# Mutating a minibinder against flavin prenyltransferase UbiX

The target is flavin prenyltransferase UbiX: MKKKIVVAITGASGAIYARLLLEKLSQLNDQIQEVAVVMSDNAKDVWRFELDNEDFSKYDYHFYAKNDFMAPFASGSARFDTMVIVPCSMGTLGRIAGGISDDLITRAADVILKERRKLILVARDTPLNLIHIRNMETVTEAGGIICPAIPSYYSKPKTIEELAMTVVNRVIDLIGLEHDSYRWSEE

The starting minibinder is: QTMREGWEYVDSLSPEDRAKMLALMKEVKAEMLAAGELIVITGDSPDDLEQVARNFLAVLEVAKRRLQ

All structures here, and all verdicts on whether binding rises, falls or holds, are computed rather than measured.

## 1. Leu49

Q: The binder's Leu49, in helix 3, only grazes the target's Gly11 and Ala12. What does glutamine in its place do?

A: The mutation is predicted to be neutral, so the starting design remains the parent, the design on which mutants are built. Gln49 makes no lasting target contact, and leucine probably had little to lose.

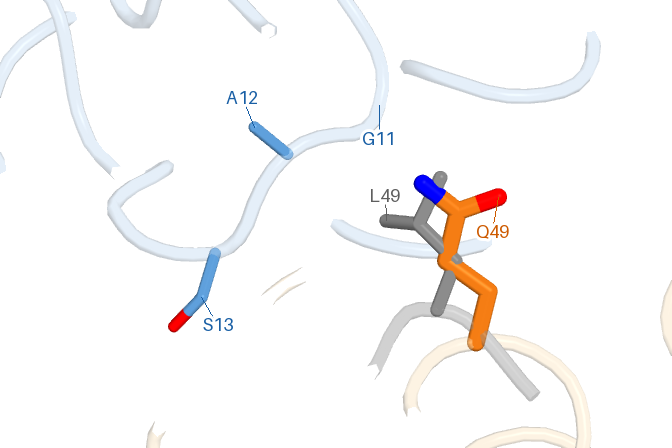
Glutamine (orange) in place of Leu49 (gray), with the target's Gly11, Ala12 and Ser13 in blue. Throughout, dashed lines are the polar contacts of just the one model drawn; the text goes by what most predictions agree on, which may be fewer bonds.

## 2. Glu37

Q: Glu37 sits in a binder loop, with no stable target contact. What if glutamine replaces it?

A: This mutant is expected to be a weaker binder and is dropped. It cannot be placed reliably on the target, so contacts offer no explanation.

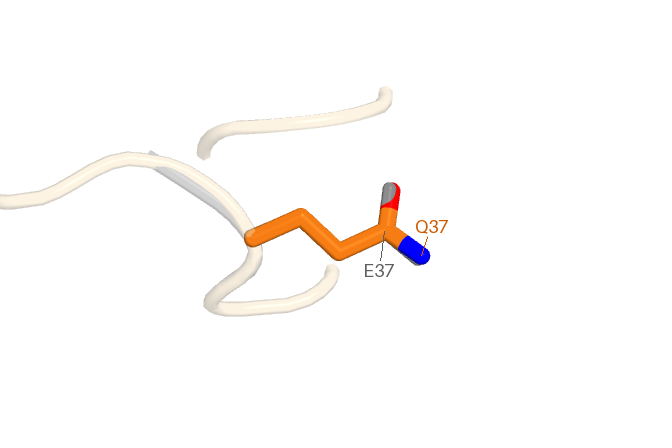
Glutamine in place of Glu37, overlaid on the parent's pose.

## 3. Val52

Q: Val52, in helix 3, brushes the target's Ser13, Val46 and Phe49. How does isoleucine fare in its place?

A: It is predicted to be beneficial, and the mutant becomes the parent. Ile52 packs against those same residues; its extra carbon probably fills a largely hydrophobic gap that valine leaves open.

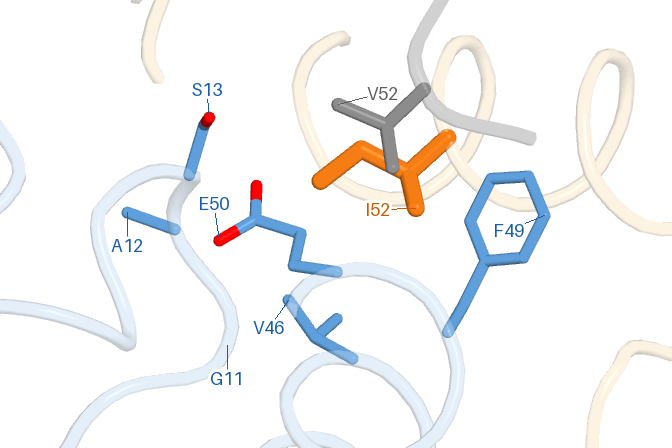
Isoleucine in place of Val52, with the target's Ser13, Val46 and Phe49.

## 4. Glu37 and Asp44

Q: The binder's loop residue Asp44 lies near the target's similarly charged Asp125, while Glu37 has no steady partner. What about glutamine in place of Glu37 together with serine in place of Asp44?

A: The mutant is expected to be a stronger binder, and both mutations carry forward. Gln37 still has no steady partner. Ser44 rests against the target's Ser89 and hydrogen-bonds to Asp125 and the backbones of Met90 and Arg124. The binder's Ile41 and Thr42 gain hydrogen bonds to the target's Arg124 and Thr126, respectively, while its Asp48 loses a bond to the target's Ser13 and now lies near Asp125.

Trading repulsion for hydrogen bonds is a plausible reason, but the serine is not tested alone, so the credit belongs to the pair.

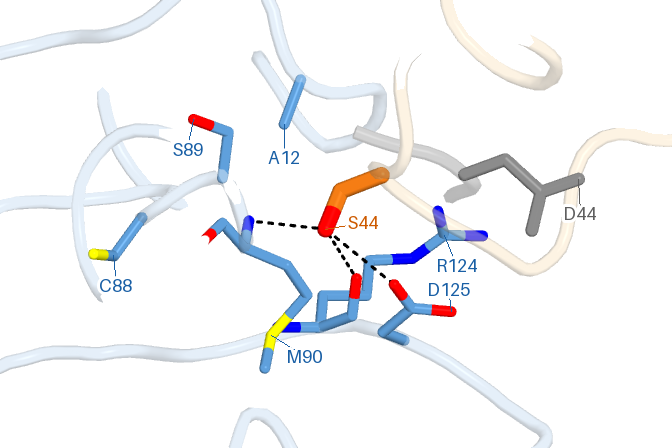
Serine in place of Asp44, with the target's Ser89, Met90, Arg124 and Asp125.

## 5. Asp48

Q: Asp48, in helix 3, holds its negative charge near the target's Asp125. What does lysine in its place do?

A: The reversal is predicted to be deleterious, and the parent stands. Lys48 finds no lasting partner. The binder's Ser44 gains contacts with the target's Ala12 and Arg124, but its loop loses hydrogen bonds to Met90, Asp125 and Thr126. That rearrangement may outweigh any relief from repulsion.

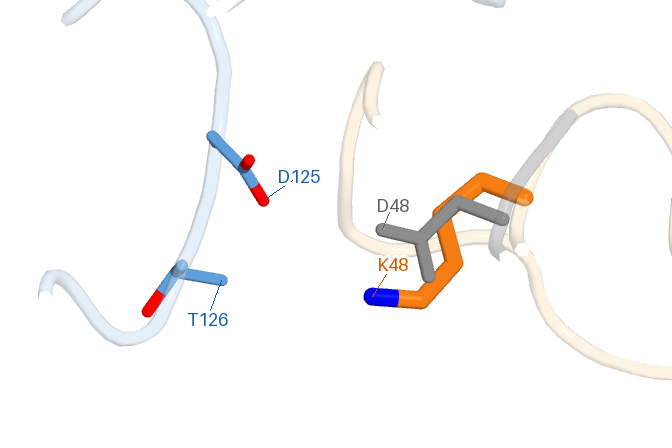
Lysine in place of Asp48, with the target's Asp125 and Thr126.

## 6. Lys26 and Phe56

Q: Lys26, in helix 2, leans on the target's Asp52, and Phe56, in helix 3, on the target's Phe49. What follows from arginine in place of Lys26 and methionine in place of Phe56?

A: This is expected to be a much weaker binder, and neither mutation is kept. Both new residues retain the old partners, but the binder's Met3 loses touch with Phe49. Removing the aromatic ring may loosen that cluster, though the two effects cannot be separated.

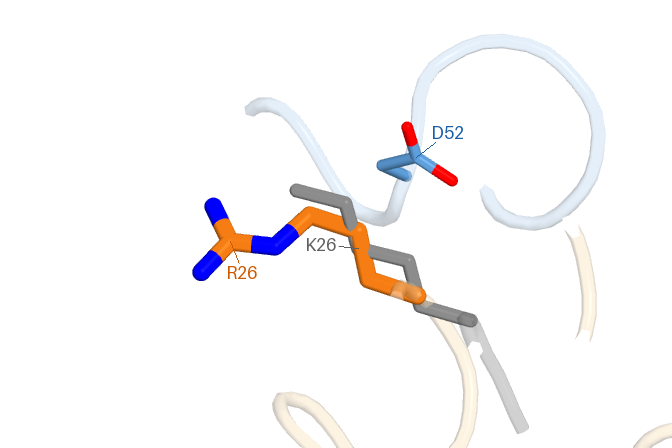
Arginine in place of Lys26, with the target's Asp52.

## 7. Phe56

Q: What about isoleucine in place of Phe56, whose ring meets the target's Phe49?

A: It is predicted to be severely damaging, so phenylalanine stays. No trustworthy bound structure emerges. A shorter, branched side chain may be unable to reproduce the ring's packing, despite being hydrophobic.

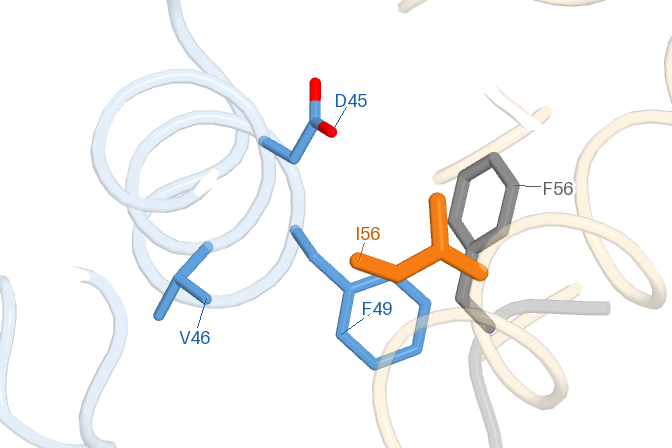
Isoleucine in place of Phe56, with the target's Asp45, Val46 and Phe49.

## 8. Arg18

Q: Arg18, in helix 2, forms a salt bridge with the target's Glu54 but also lies near the target's positive Arg48. How does isoleucine do in its place?

A: A far weaker binder is expected, and the parent is retained. The modelled complex is too uncertain to read. Perhaps the salt bridge is worth more than the nearby repulsion costs.

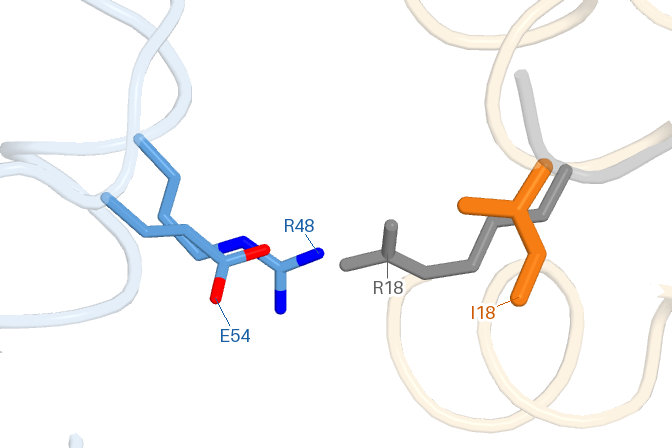
Isoleucine in place of Arg18, overlaid on the parent's pose, with the target's Arg48 and Glu54.

## 9. Ser44

Q: The binder's loop residue Ser44 touches the target's Ser89 and hydrogen-bonds to Met90, Arg124 and Asp125. What happens with glutamate in its place?

A: The mutation is predicted to be strongly deleterious and is discarded. Glu44 contacts the target's Ala12, Pro87 and Ser89 and forms a salt bridge with Arg124. However, serine's hydrogen bonds disappear, as does the bond from the binder's Thr42 to the target's Thr126. This site seems to suit a small hydroxyl better than an acid, even one that finds a positive partner.

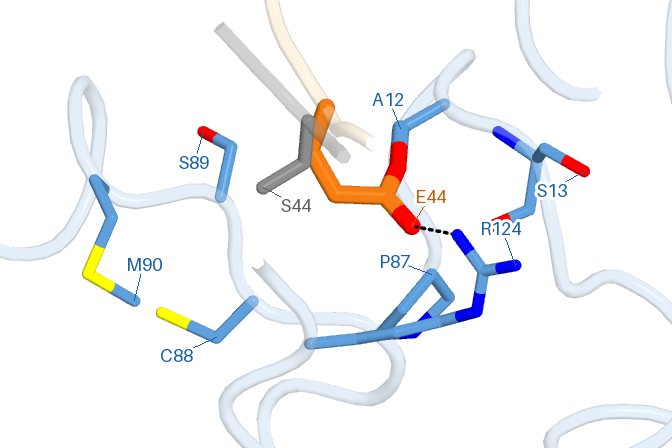
Glutamate in place of Ser44, with the target's Ala12, Pro87, Ser89 and Arg124.

## 10. Leu49

Q: Leu49, in helix 3, still skims the target's Gly11 and Ala12. What does aspartate in its place do?

A: It is predicted to be tolerated without gain, so leucine stays. Asp49 makes the same faint contacts, which may be why little changes, although the binder's Ser44 loses a hydrogen bond to the target's Asp125.

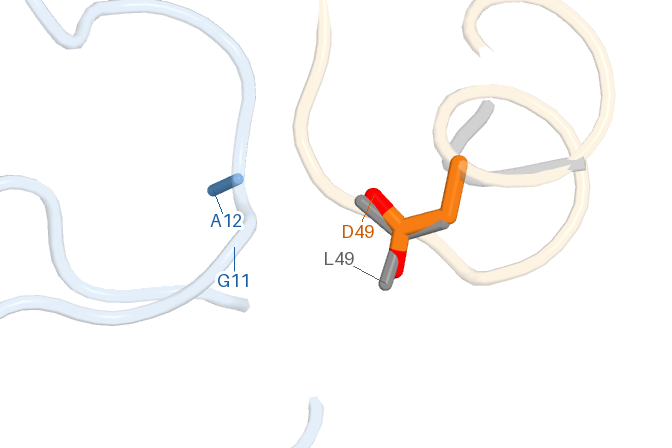
Aspartate in place of Leu49, with the target's Gly11 and Ala12.

## 11. Asp11 and Phe56

Q: Asp11, in helix 1, pairs with the target's Arg48 and lies near its Glu54, while the binder's Phe56 meets the target's Phe49. What if tyrosine takes the place of both Asp11 and Phe56?

A: Together they are predicted to be highly damaging, and neither is kept. The mutant has no dependable placement on the target. Removing a salt bridge and altering the ring could each contribute.

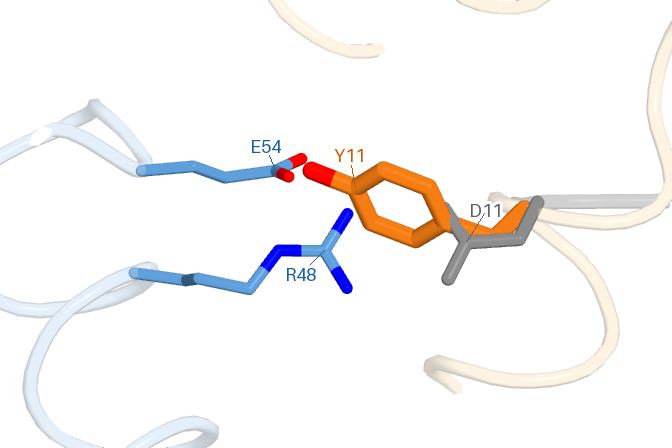
Tyrosine in place of Asp11, overlaid on the parent's pose, with the target's Arg48 and Glu54.

## 12. Phe56

Q: What does tyrosine in place of Phe56, against the target's Phe49, do alone?

A: This mutant is expected to be a much weaker binder and is set aside. Tyr56 still meets Phe49 and adds a hydrogen bond to the target's Asn53. In helix 1, however, Met3 loses the target's Val46, and Arg4 loses its packing against the target's Asp41 and its salt bridge with Asp45. Accommodating the hydroxyl may disturb that helix. Together with the isoleucine result, this suggests a close fit around phenylalanine.

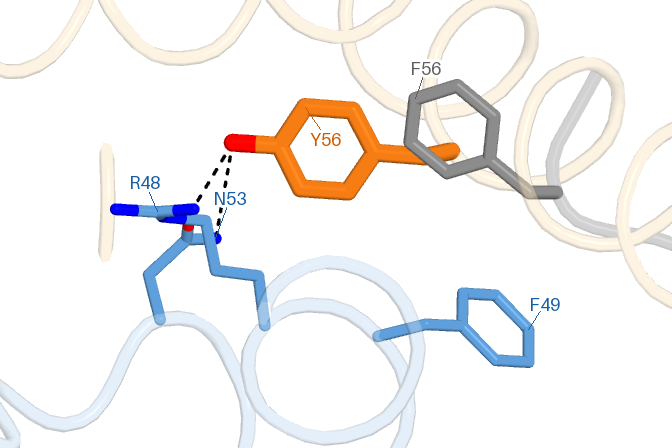
Tyrosine in place of Phe56, with the target's Arg48, Phe49 and Asn53.

## 13. Leu49

Q: Leu49 lightly touches the target's Gly11 and Ala12. How does glutamine in its place fare in a parent carrying Gln37, Ser44 and Ile52?

A: Here it is predicted to be advantageous, and it joins the parent. Gln49 keeps those light contacts and just reaches the target's Asn42. The binder's Ser44 now packs against the target's Asp125 but loses its bond to the Arg124 backbone. An amide may suit this polar edge. Since the same mutation was neutral earlier, its value apparently depends on the surrounding sequence.

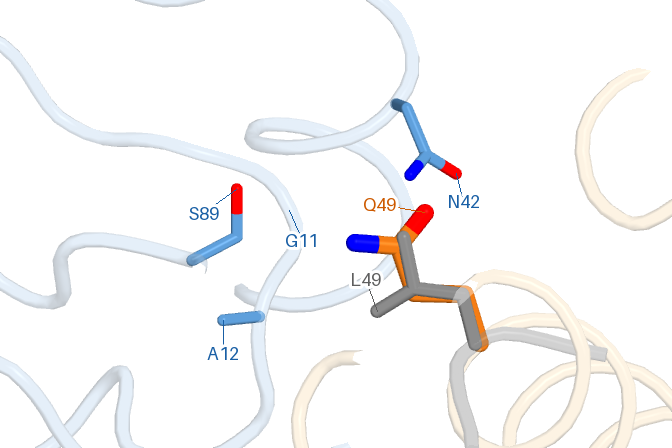
Glutamine in place of Leu49, with the target's Gly11, Ala12, Asn42 and Ser89.

## 14. Asp11

Q: Asp11, in helix 1, forms a salt bridge with the target's Arg48. What about methionine in its place?

A: A weaker binder is expected, so aspartate remains. Met11 only brushes the target's Arg48 and Glu54, and the binder's Lys29 loses a hydrogen bond to the backbone of the target's Glu50. Slight nonpolar contact probably cannot replace the charge pair.

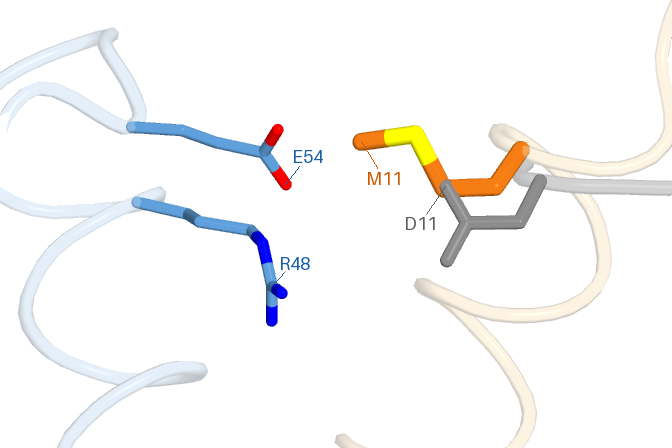
Methionine in place of Asp11, with the target's Arg48 and Glu54.

## 15. Gln1

Q: Gln1, at the binder's N-terminus, makes no persistent target contact. What does methionine in its place do?

A: It is predicted to be beneficial and is kept. Met1 makes no persistent contact either, so the interface does not explain the gain.

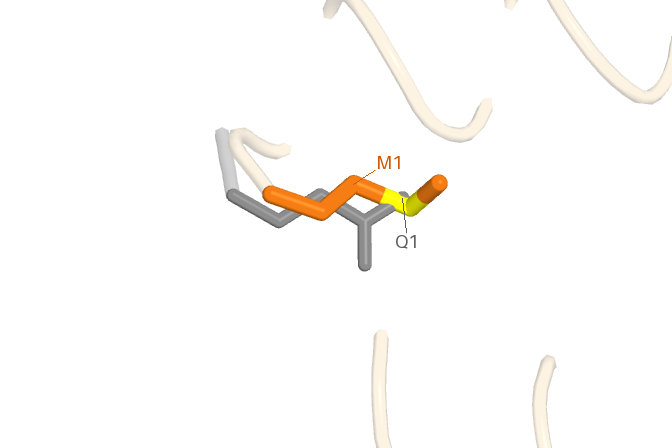
Methionine in place of Gln1, with no target residue near enough to show.

## What the predictions favor

The best design carries Met1, Gln37, Ser44, Gln49 and Ile52. Its interface is modelled with confidence, and it is expected to be a much stronger binder than the starting design.

Its sequence is: MTMREGWEYVDSLSPEDRAKMLALMKEVKAEMLAAGQLIVITGSSPDDQEQIARNFLAVLEVAKRRLQ

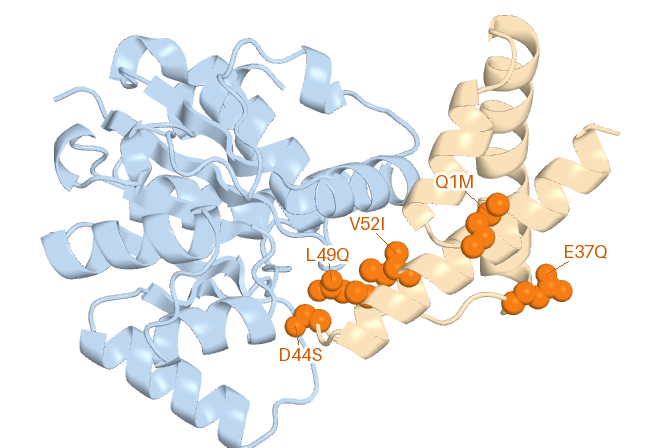
The final complex, with the target pale blue, the binder pale orange and the mutated side chains as orange spheres.

The predictions favor close hydrophobic packing around the target's Val46 and Phe49, supplied by the binder's Met3, Trp7, Ile52, Phe56 and Val59, with Asn55 alongside. Isoleucine is preferred to valine at 52, and phenylalanine to isoleucine or tyrosine at 56.

Around that patch, they favor complementary charges. The binder's Arg4 pairs with the target's Asp41 and Asp45, Asp11 with Arg48, Arg18 with Glu54, and Lys29 with Asp52. Against the target's loops at Ser89 and Arg124 to Thr126, they favor hydrogen bonds from binder residues 41, 42 and 44, with a small, neutral hydroxyl at 44. Binder position 49 is more permissive, with glutamine preferred in the later parent.

The changes to avoid, on these predictions, are hydrophobic replacements at 11 and 18, glutamate at 44, lysine at 48, and any swap that gains a local bond while disrupting the contacts around it.